Side-chain replacements in a nanobody against a Euryarchaeota cyclodeaminase/cyclohydrolase domain-containing protein

Target, a cyclodeaminase/cyclohydrolase domain-containing protein: MNEGYLQILNSISSSKPTPGGGSVAALTLAHGHSLSVMVSRLTVNSDKWIDGHTVANNIISQSEKNISRCLTLANNDSSAFEGVMEAYRLPKDEEGSNIRSIAIRKATIEAAEAPLETMKFSLKFMHTLADLAKECNANALTDLASAAELGISACKMAEFNVRINIDHLSGDDIDSLQTASQNLLTECNQVMSEITQLYTNRLGW

Starting nanobody: QLQLVESGGGLVQAGGSMRLSCAASRNIPLGIMGWHRQAPGKQRELVAKIVFYDTDYADSVKGRFTISRDNTKNTVYLQMNSLKVEDTAVYYCAAEDAVENKDYWGQGTQVTVSS

The predicted pose of the binder on its target:
């Protein structure tokens, strides 16, 4: 674990532009999912928490797929950035031609759509945590709280990467992306407030 | 409308250093920024350009000139070291908005290198 994990950290800390904040957002979400699986296993392993078993078993059964998707989201974020650089390397457009300019705009939109998918998956994860927080093993509530912090952080970091890619573009497609990302962020914050109320009430904080 | 304003030119002795600045009237994060120069009787040539984190230089200035950008000031710089008489030219700041497919040029600033 430490050897492979160190390689990821060294890659992130390099002078290369990728993997960057958008990829790290997806990896952060993967850590959140892993904690939610831990909470779920601690819940199903105890008959005391039988009311939480259905939600917990569903989380466990989806865990490999969900963590794998987070890793795919991280790779897609890096690939989308490389796509922007490739578009910029196309020959400068001659008068009356828009080949490079169209390719650059398309690649930049795709580079915003990649972290937008991370935001969508973050919201789905946050809803799952809200369900888990109601009936999970109380001894694991701080691990659930940590998972929630990672989920909201992933959503926020991914939003930065949507915003930076569309900040200087215009059009109805850009307006739709901006609206979608802001709605996702608002919803993630609302679910975070719900999760926070649930675990603080159960912990007596 | 994007406007580019160069500053920093003038007279310098061979072997000396000079820094050119180009202030843009708005943020250009999707743009290509660069410096060109035109010596008397010659065609305008690319000196240096910057695209995101990538820089590119004319062979004649590699190792002597450095392009950099300060996005907080919408400004691109050309640090010119070990200047030669051959570097005498009008230096132009250029920007390309590759999304809108538009080129922008500054007014030019004279650099004169005396022996």
């Amino acid at each position: 674990m430490n050897e492979g994990y160190l390689q990821i950290l060294n890659s992130i800390s390099s002078s290369k532009p990728t993997p960057g904040g958008g990829s790290v957002a997806a990896l952060t979400l993967a850590h959140g999912h892993s904690l939610s699986v831990m909470v779920s296993r601690l819940t199903v392993n105890s008959d005391k928490w039988i009311d939480g078993h259905t939600v917990a078993n569903n989380i466990i059964s989806q865990s490999e797929k969900n963590i794998s998707r987070c890793l795919t989201l991280a790779n897609n974020d890096s690939s989308a950035f490389e796509g922007v650089m490739e578009a910029y390397r196309l020959p400068k457009d001659e008068e009356g031609s828009n080949i490079r300019s169209i390719a650059i705009r398309k690649a930049t939109i795709e580079a915003a759509e990649a972290p937008l998918e991370t935001m969508k998956f973050s919201l789905k994860f946050m809803h799952t945590l809200a369900d888990l927080a109601k009936e999970c093993n109380a001894n694991a509530l701080t691990d659930l709280a940590s998972a929630a912090e990672l989920g909201i952080s992933a959503c926020k970091m991914a939003e930065f990467n949507v915003r930076i890619n569309i900040d200087h573009l215009s059009g109805d497609d850009i307006d739709s992306l901006q609206t979608a990302s802001q709605n996702l962020l608002t919803e993630c914050n609302q679910v975070m407030s719900e999760i926070t109320q649930l675990y603080t009430n159960r912990l007596g904080w | 409308q994007l406007q580019l304003v160069e500053s920093g030119g003038g007279l310098v002795q061979a072997g000396g250093s000079m820094r050119l600045s180009c202030a843009a009237s708005r943020n250009i994060p999707l743009g290509i920024m660069g410096w060109h120069r035109q010596a008397p009787g010659k065609q305008r040539e690319l000196v240096a350009k910057i695209v995101f984190y990538d820089t590119d230089y004319a062979d004649s200035v590699k190792g002597r000139f450095t392009i950099s950008r300060d996005n907080t000031k919408n400004t691109v710089y050309l640090q010119m070291n070990s200047l030669k008489v051959e570097d005498t030219a009008v230096y132009y700041c250029a920007a390309e908005d590759a999304v809108e497919n538009k080129d922008y040029w500054g007014q030019g600033t004279q650099v004169t290198v005396s022996s």

All structures and changes in binding were computed, and none was measured.

Round 1. N27K replaced the binder's Asn27 in CDR1, which had no stable contact, and F52V replaced Phe52 in CDR2, which lay against target Val84, Met85 and Tyr88. In this variant, binding was expected to decrease relative to the parent, here the starting design. The variant could not be placed reliably and was dropped. Valine may have been too short to cover that hydrophobic helix face.

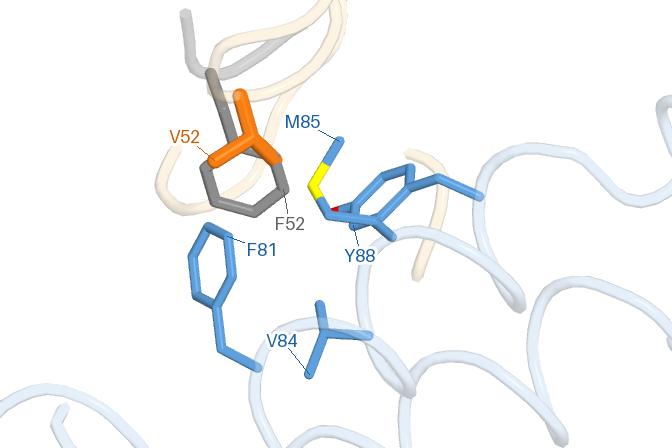
F52V beside target Val84, Met85 and Tyr88, with the old side chain gray, the new one orange and target residues blue. Dashes in these pictures mark polar contacts in a single prediction; a bond that most other predictions lack is treated as absent in the text.

Round 2. L30S changed a CDR1 leucine that touched target His168 and hydrogen-bonded through its backbone to Tyr88. N101Y changed a CDR3 asparagine bonded to the backbone of target Ser97. With both replacements, engagement was predicted to be impaired, so the parent stayed. No dependable pose emerged, though serine plausibly sacrificed nonpolar packing.

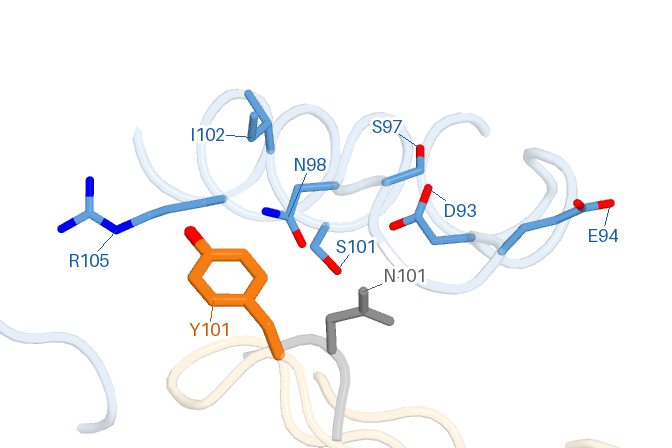
N101Y near target Asp93, Ser97 and Asn98.

Round 3. V51W and D54W put tryptophans into CDR2, where Val51 had touched target Tyr88 and Asp54 target Met85. The pair was a predicted setback and was discarded. Its placement was uncertain, but such large rings may have crowded the helix.

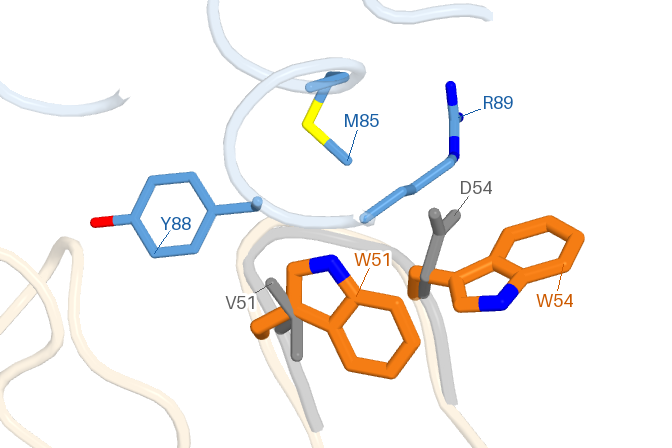
V51W and D54W overlaid on the parent's pose, by target Met85, Tyr88 and Arg89.

Round 4. I32L altered a CDR1 contact with target Tyr88, while E96L removed a CDR3 glutamate that leaned on target Lys92 and formed a salt bridge with Arg100. Binding was expected to fall below that of the parent, which was kept. No trustworthy structure resulted; losing the charge pair was one possible cause.

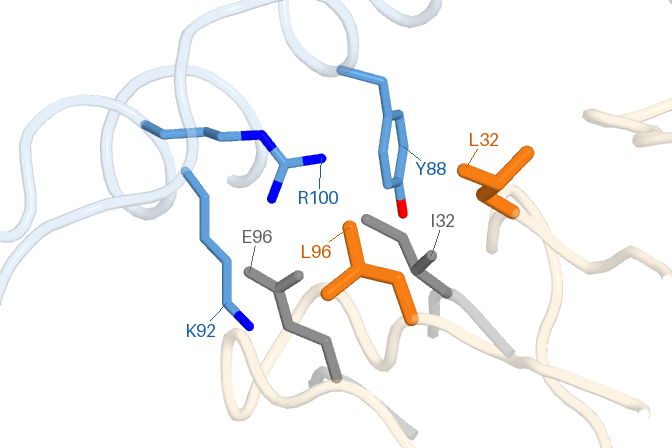
I32L and E96L with target Tyr88, Lys92 and Arg100.

Round 5. N27V changed the binder's noncontacting Asn27, and V99K changed a CDR3 valine resting on target Leu169. On taking these replacements, the binder was predicted to engage less well, and neither was retained. The pose was unresolved, but lysine's charge may have suited that nonpolar spot poorly.

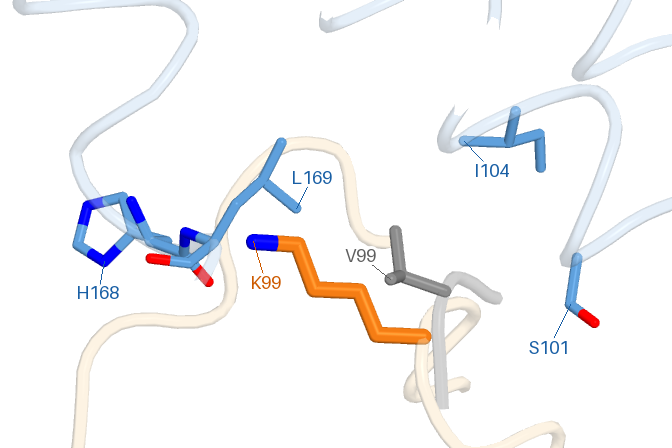
V99K overlaid on the parent's pose, near target Ile104 and Leu169.

Round 6. Y53H in CDR2 came with A98S and N101D in CDR3. The old residues had met target Pro17, Tyr88 and the Ser97 backbone, respectively. The set was a computed setback and was rejected. With no reliable geometry, weaker packing by the more polar side chains remained only a guess.

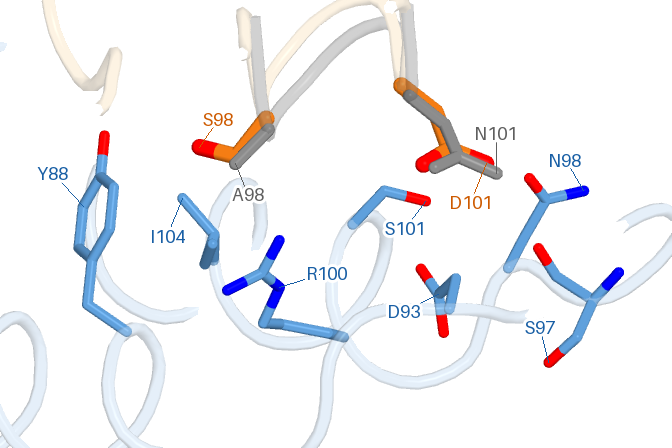
A98S and N101D overlaid on the parent's pose, near target Tyr88, Asp93 and Ser97.

Round 7. L30F, D54I and N101D changed the binder's Leu30 (against target Tyr88 and His168), Asp54 (against target Met85) and Asn101 (bonded to target Ser97). Binding was expected to decrease, and the parent stood. The complex was poorly defined, though an aspartate at binder position 101 might have been repelled by target Asp93.

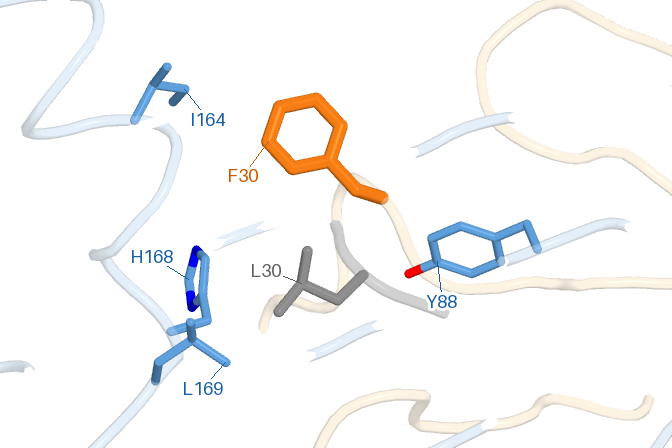
L30F overlaid on the parent's pose, by target Tyr88 and His168.

Round 8. N27R, at a position without steady contacts, joined L30F and A98R. The binder's Leu30 and Ala98 had both met target Tyr88, and the leucine also His168. Engagement was predicted to be impaired, and the variant was set aside. It found no convincing pose, perhaps because the larger side chains lacked room around target Tyr88.

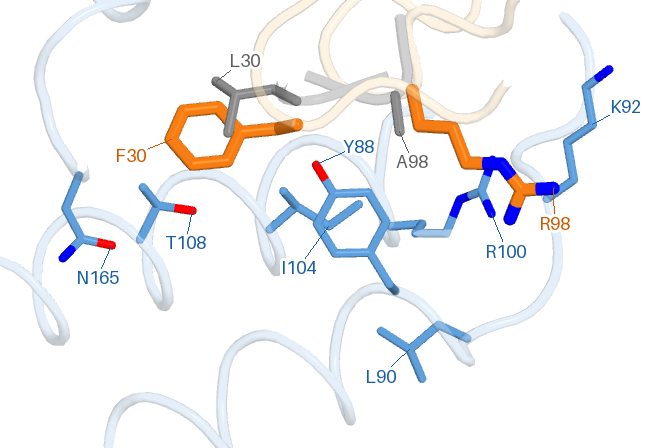
L30F and A98R overlaid on the parent's pose, near target Tyr88, Arg100 and Ile104.

Round 9. F52Q and D54G changed CDR2 residues that together covered target Val84, Met85 and Tyr88, while N101G removed the side chain bonded to target Ser97. The combination was a predicted setback and went no further. No clear pose was obtained; a polar glutamine and bare glycines probably offered too little packing surface.

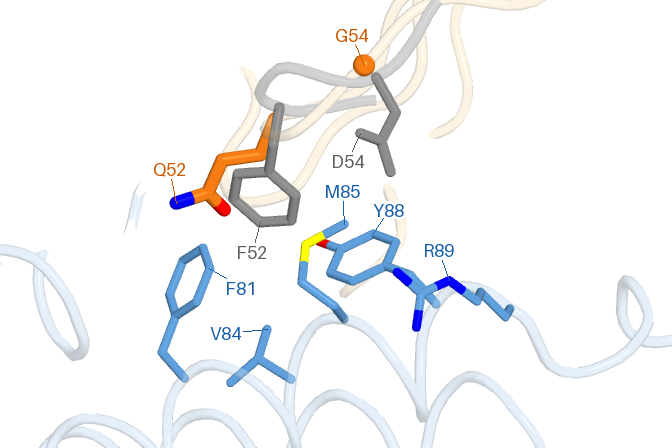
F52Q and D54G overlaid on the parent's pose, by target Val84, Met85 and Tyr88.

Round 10. I32V and F52L trimmed binder residues that both touched target Tyr88, the phenylalanine also reaching Val84 and Met85. Binding was expected to stay about level with the parent, which was retained. Both new residues still met target Tyr88, and the leucine kept Met85 but lost Val84. Elsewhere, packing against target Lys92 and the bond to Ser97 disappeared. Binder position 52 apparently tolerated a nonaromatic residue that remained fairly large and hydrophobic.

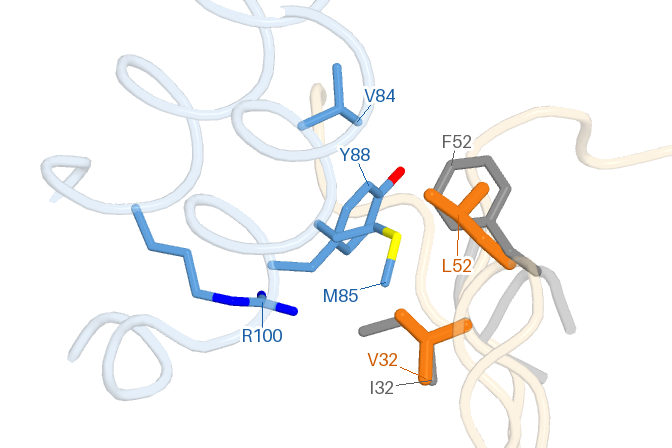
I32V and F52L with target Val84, Met85 and Tyr88.

Round 11. L30V shortened the binder residue meeting target Tyr88 and His168, V99Y enlarged the one on target Leu169, and D103Y removed a CDR3 salt bridge to target Lys92. With these replacements, engagement was predicted to suffer, leaving the parent in place. The variant's position was uncertain, so neither the lost charge nor the added bulk could be singled out.

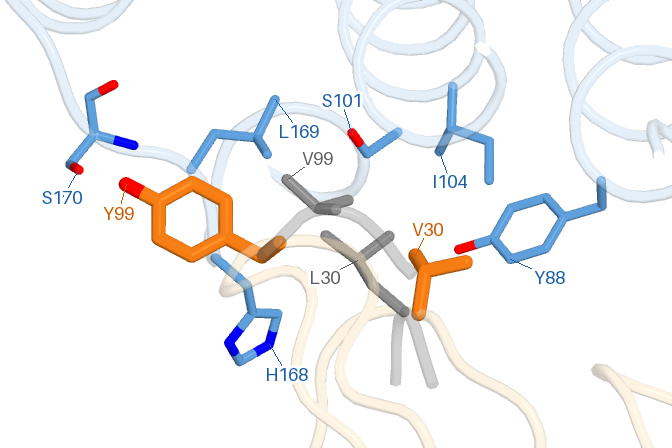
L30V and V99Y overlaid on the parent's pose, near target Tyr88, His168 and Leu169.

Round 12. P29R in CDR1 accompanied V51I and D54E in CDR2, where the old residues had touched target His168, Tyr88 and Met85, respectively. The set was a predicted improvement and became the parent. The binder's Arg29 formed a salt bridge with target Asp167, and both packed against and hydrogen-bonded to Ile164 (at its backbone) and His168. Binder Ile51 kept target Tyr88, while the new glutamate kept Met85 and paired with target Arg89. Binder Asn101 also gained a bond to target Asn98. Longer side chains reaching opposite charges probably helped, although no replacement was tested alone.

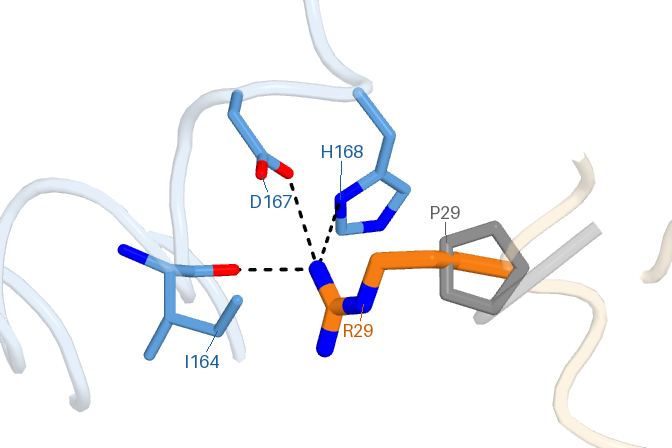
P29R with target Ile164, Asp167 and His168.

Round 13. L30I changed the binder's Leu30, which had no stable contact in this parent, and I51V restored valine against target Tyr88. Binding was expected to stay roughly level, so the parent was unchanged. Binder Ile30 touched target His168 and made a backbone hydrogen bond to Tyr88, which the valine also still touched. Binder Arg29 lost its bond to target His168, so small gains and losses may have cancelled.

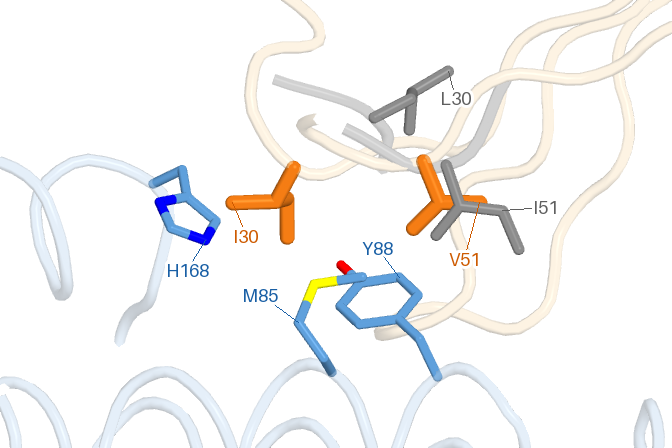
L30I and I51V with target Met85, Tyr88 and His168.

Round 14. G31F replaced a CDR1 glycine that grazed target Tyr88, and V99L replaced a valine that only brushed target Ser101, Ile104 and Leu169. With this pair, engagement was predicted to be greatly enhanced, and both were carried forward. Binder Leu99 nestled against target Ile104, Arg105 and Leu169, plausibly filling space that valine left open. Binder Tyr53 gained contact with target Met85, and binder Ala98 with target Tyr88 and Arg100, while binder Arg29 lost its bond to target His168. The new Phe31 had no steady target partner, so contacts did not explain any part it played.

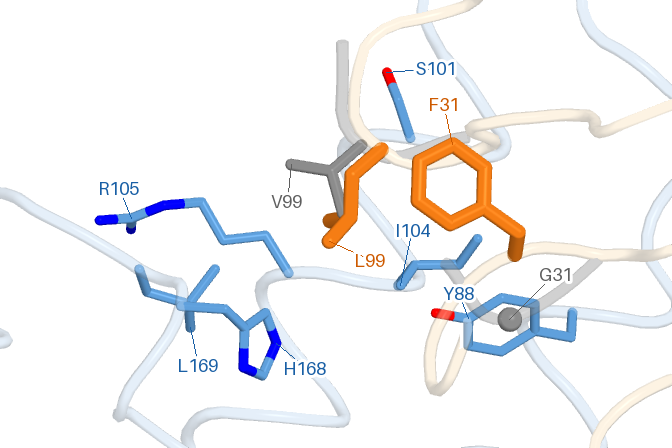
G31F and V99L with target Tyr88, Ile104, Arg105 and Leu169.

Round 15. L30I returned alongside N101K. The binder's Leu30 now touched target His168, and its Asn101 hydrogen-bonded to target Asp93, Asn98 and the Ser97 backbone. The pair was a computed improvement and became the parent. Binder Ile30 kept target His168 and added the backbone bond to Tyr88. Binder Lys101 kept the bonds to target Ser97 and Asn98 and lay along Asp93 and Ser101, though binder Ala98 lost its packing. Lysine's reach and charge may have suited this loop with its aspartate, but its share was not isolated.

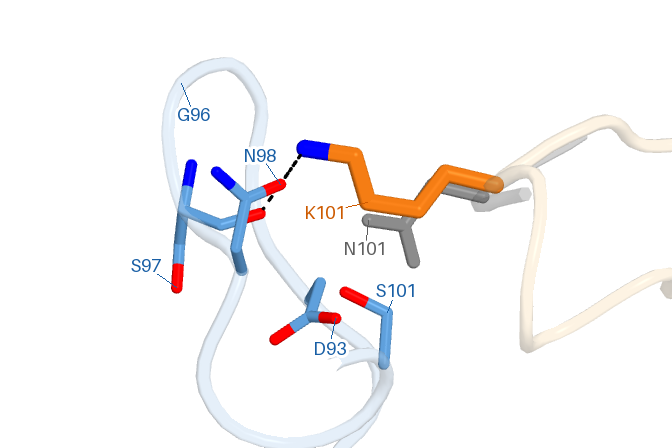
N101K with target Asp93, Ser97, Asn98 and Ser101.

Round 16. L99F and K101W put rings into CDR3, where leucine had met target Ile104, Arg105 and Leu169, and lysine target Asp93, Ser97, Asn98 and Ser101. Binding was expected to drop sharply relative to the parent, which was kept. Binder Phe99 traded target Arg105 for His168. Binder Trp101 lay along target Asp93, Glu94 and Glu95 and bonded to the Asp93 backbone, giving up Ser97 and Asn98. The rings seemingly fitted worse than the flexible chains, despite finding new contacts.

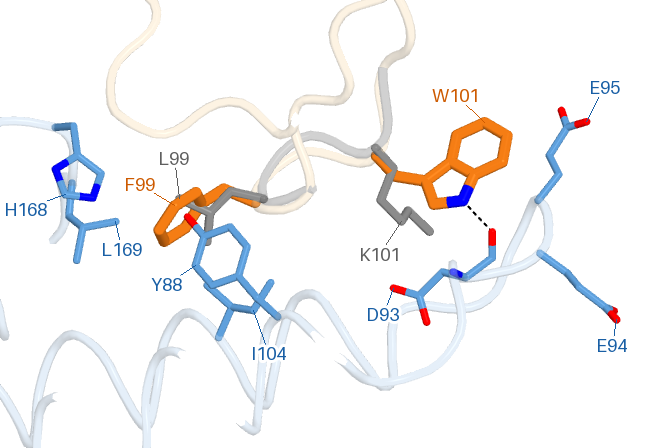
L99F and K101W with target Asp93, Glu94, Glu95, Ile104, His168 and Leu169.

The best design was that of round 15, carrying P29R, L30I, G31F, V51I, D54E, V99L and N101K, and it was predicted to bind far better than the start.

Final nanobody: QLQLVESGGGLVQAGGSMRLSCAASRNIRIFIMGWHRQAPGKQRELVAKIIFYETDYADSVKGRFTISRDNTKNTVYLQMNSLKVEDTAVYYCAAEDALEKKDYWGQGTQVTVSS

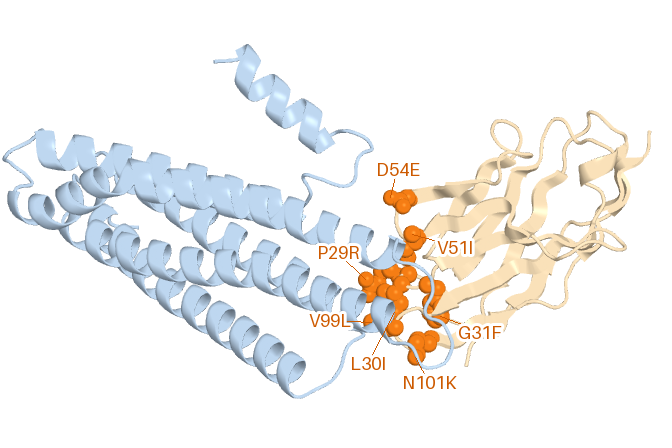
The final complex, with the target pale blue, the binder pale orange and side chains that differ from the start as orange spheres.

The predictions favored a hydrophobic center over target Met85 and Tyr88, supplied by the binder's Ile32, Ile51, Phe52 and Tyr53. Valine appeared acceptable at 32 and 51, as did leucine at 52. Medium aliphatic side chains were preferred nearby: isoleucine or leucine at binder position 30, against target His168, and leucine at 99, against target Ile104 and Leu169. Binder Phe31 belonged to the favored set without a clear role.

Around that center, the predictions favored complementary charges, with binder Arg29, Glu54, Glu96 and Asp103 facing target Asp167, Arg89, Arg100 and Lys92, respectively, and a flexible hydrogen-bond donor such as lysine at binder position 101. They argued against aromatic rings at binder positions 30, 51, 54, 99 and 101, small or polar residues at 52, and removing the acids at 96 and 103. Because replacements always came in groups, each of these preferences remained an inference.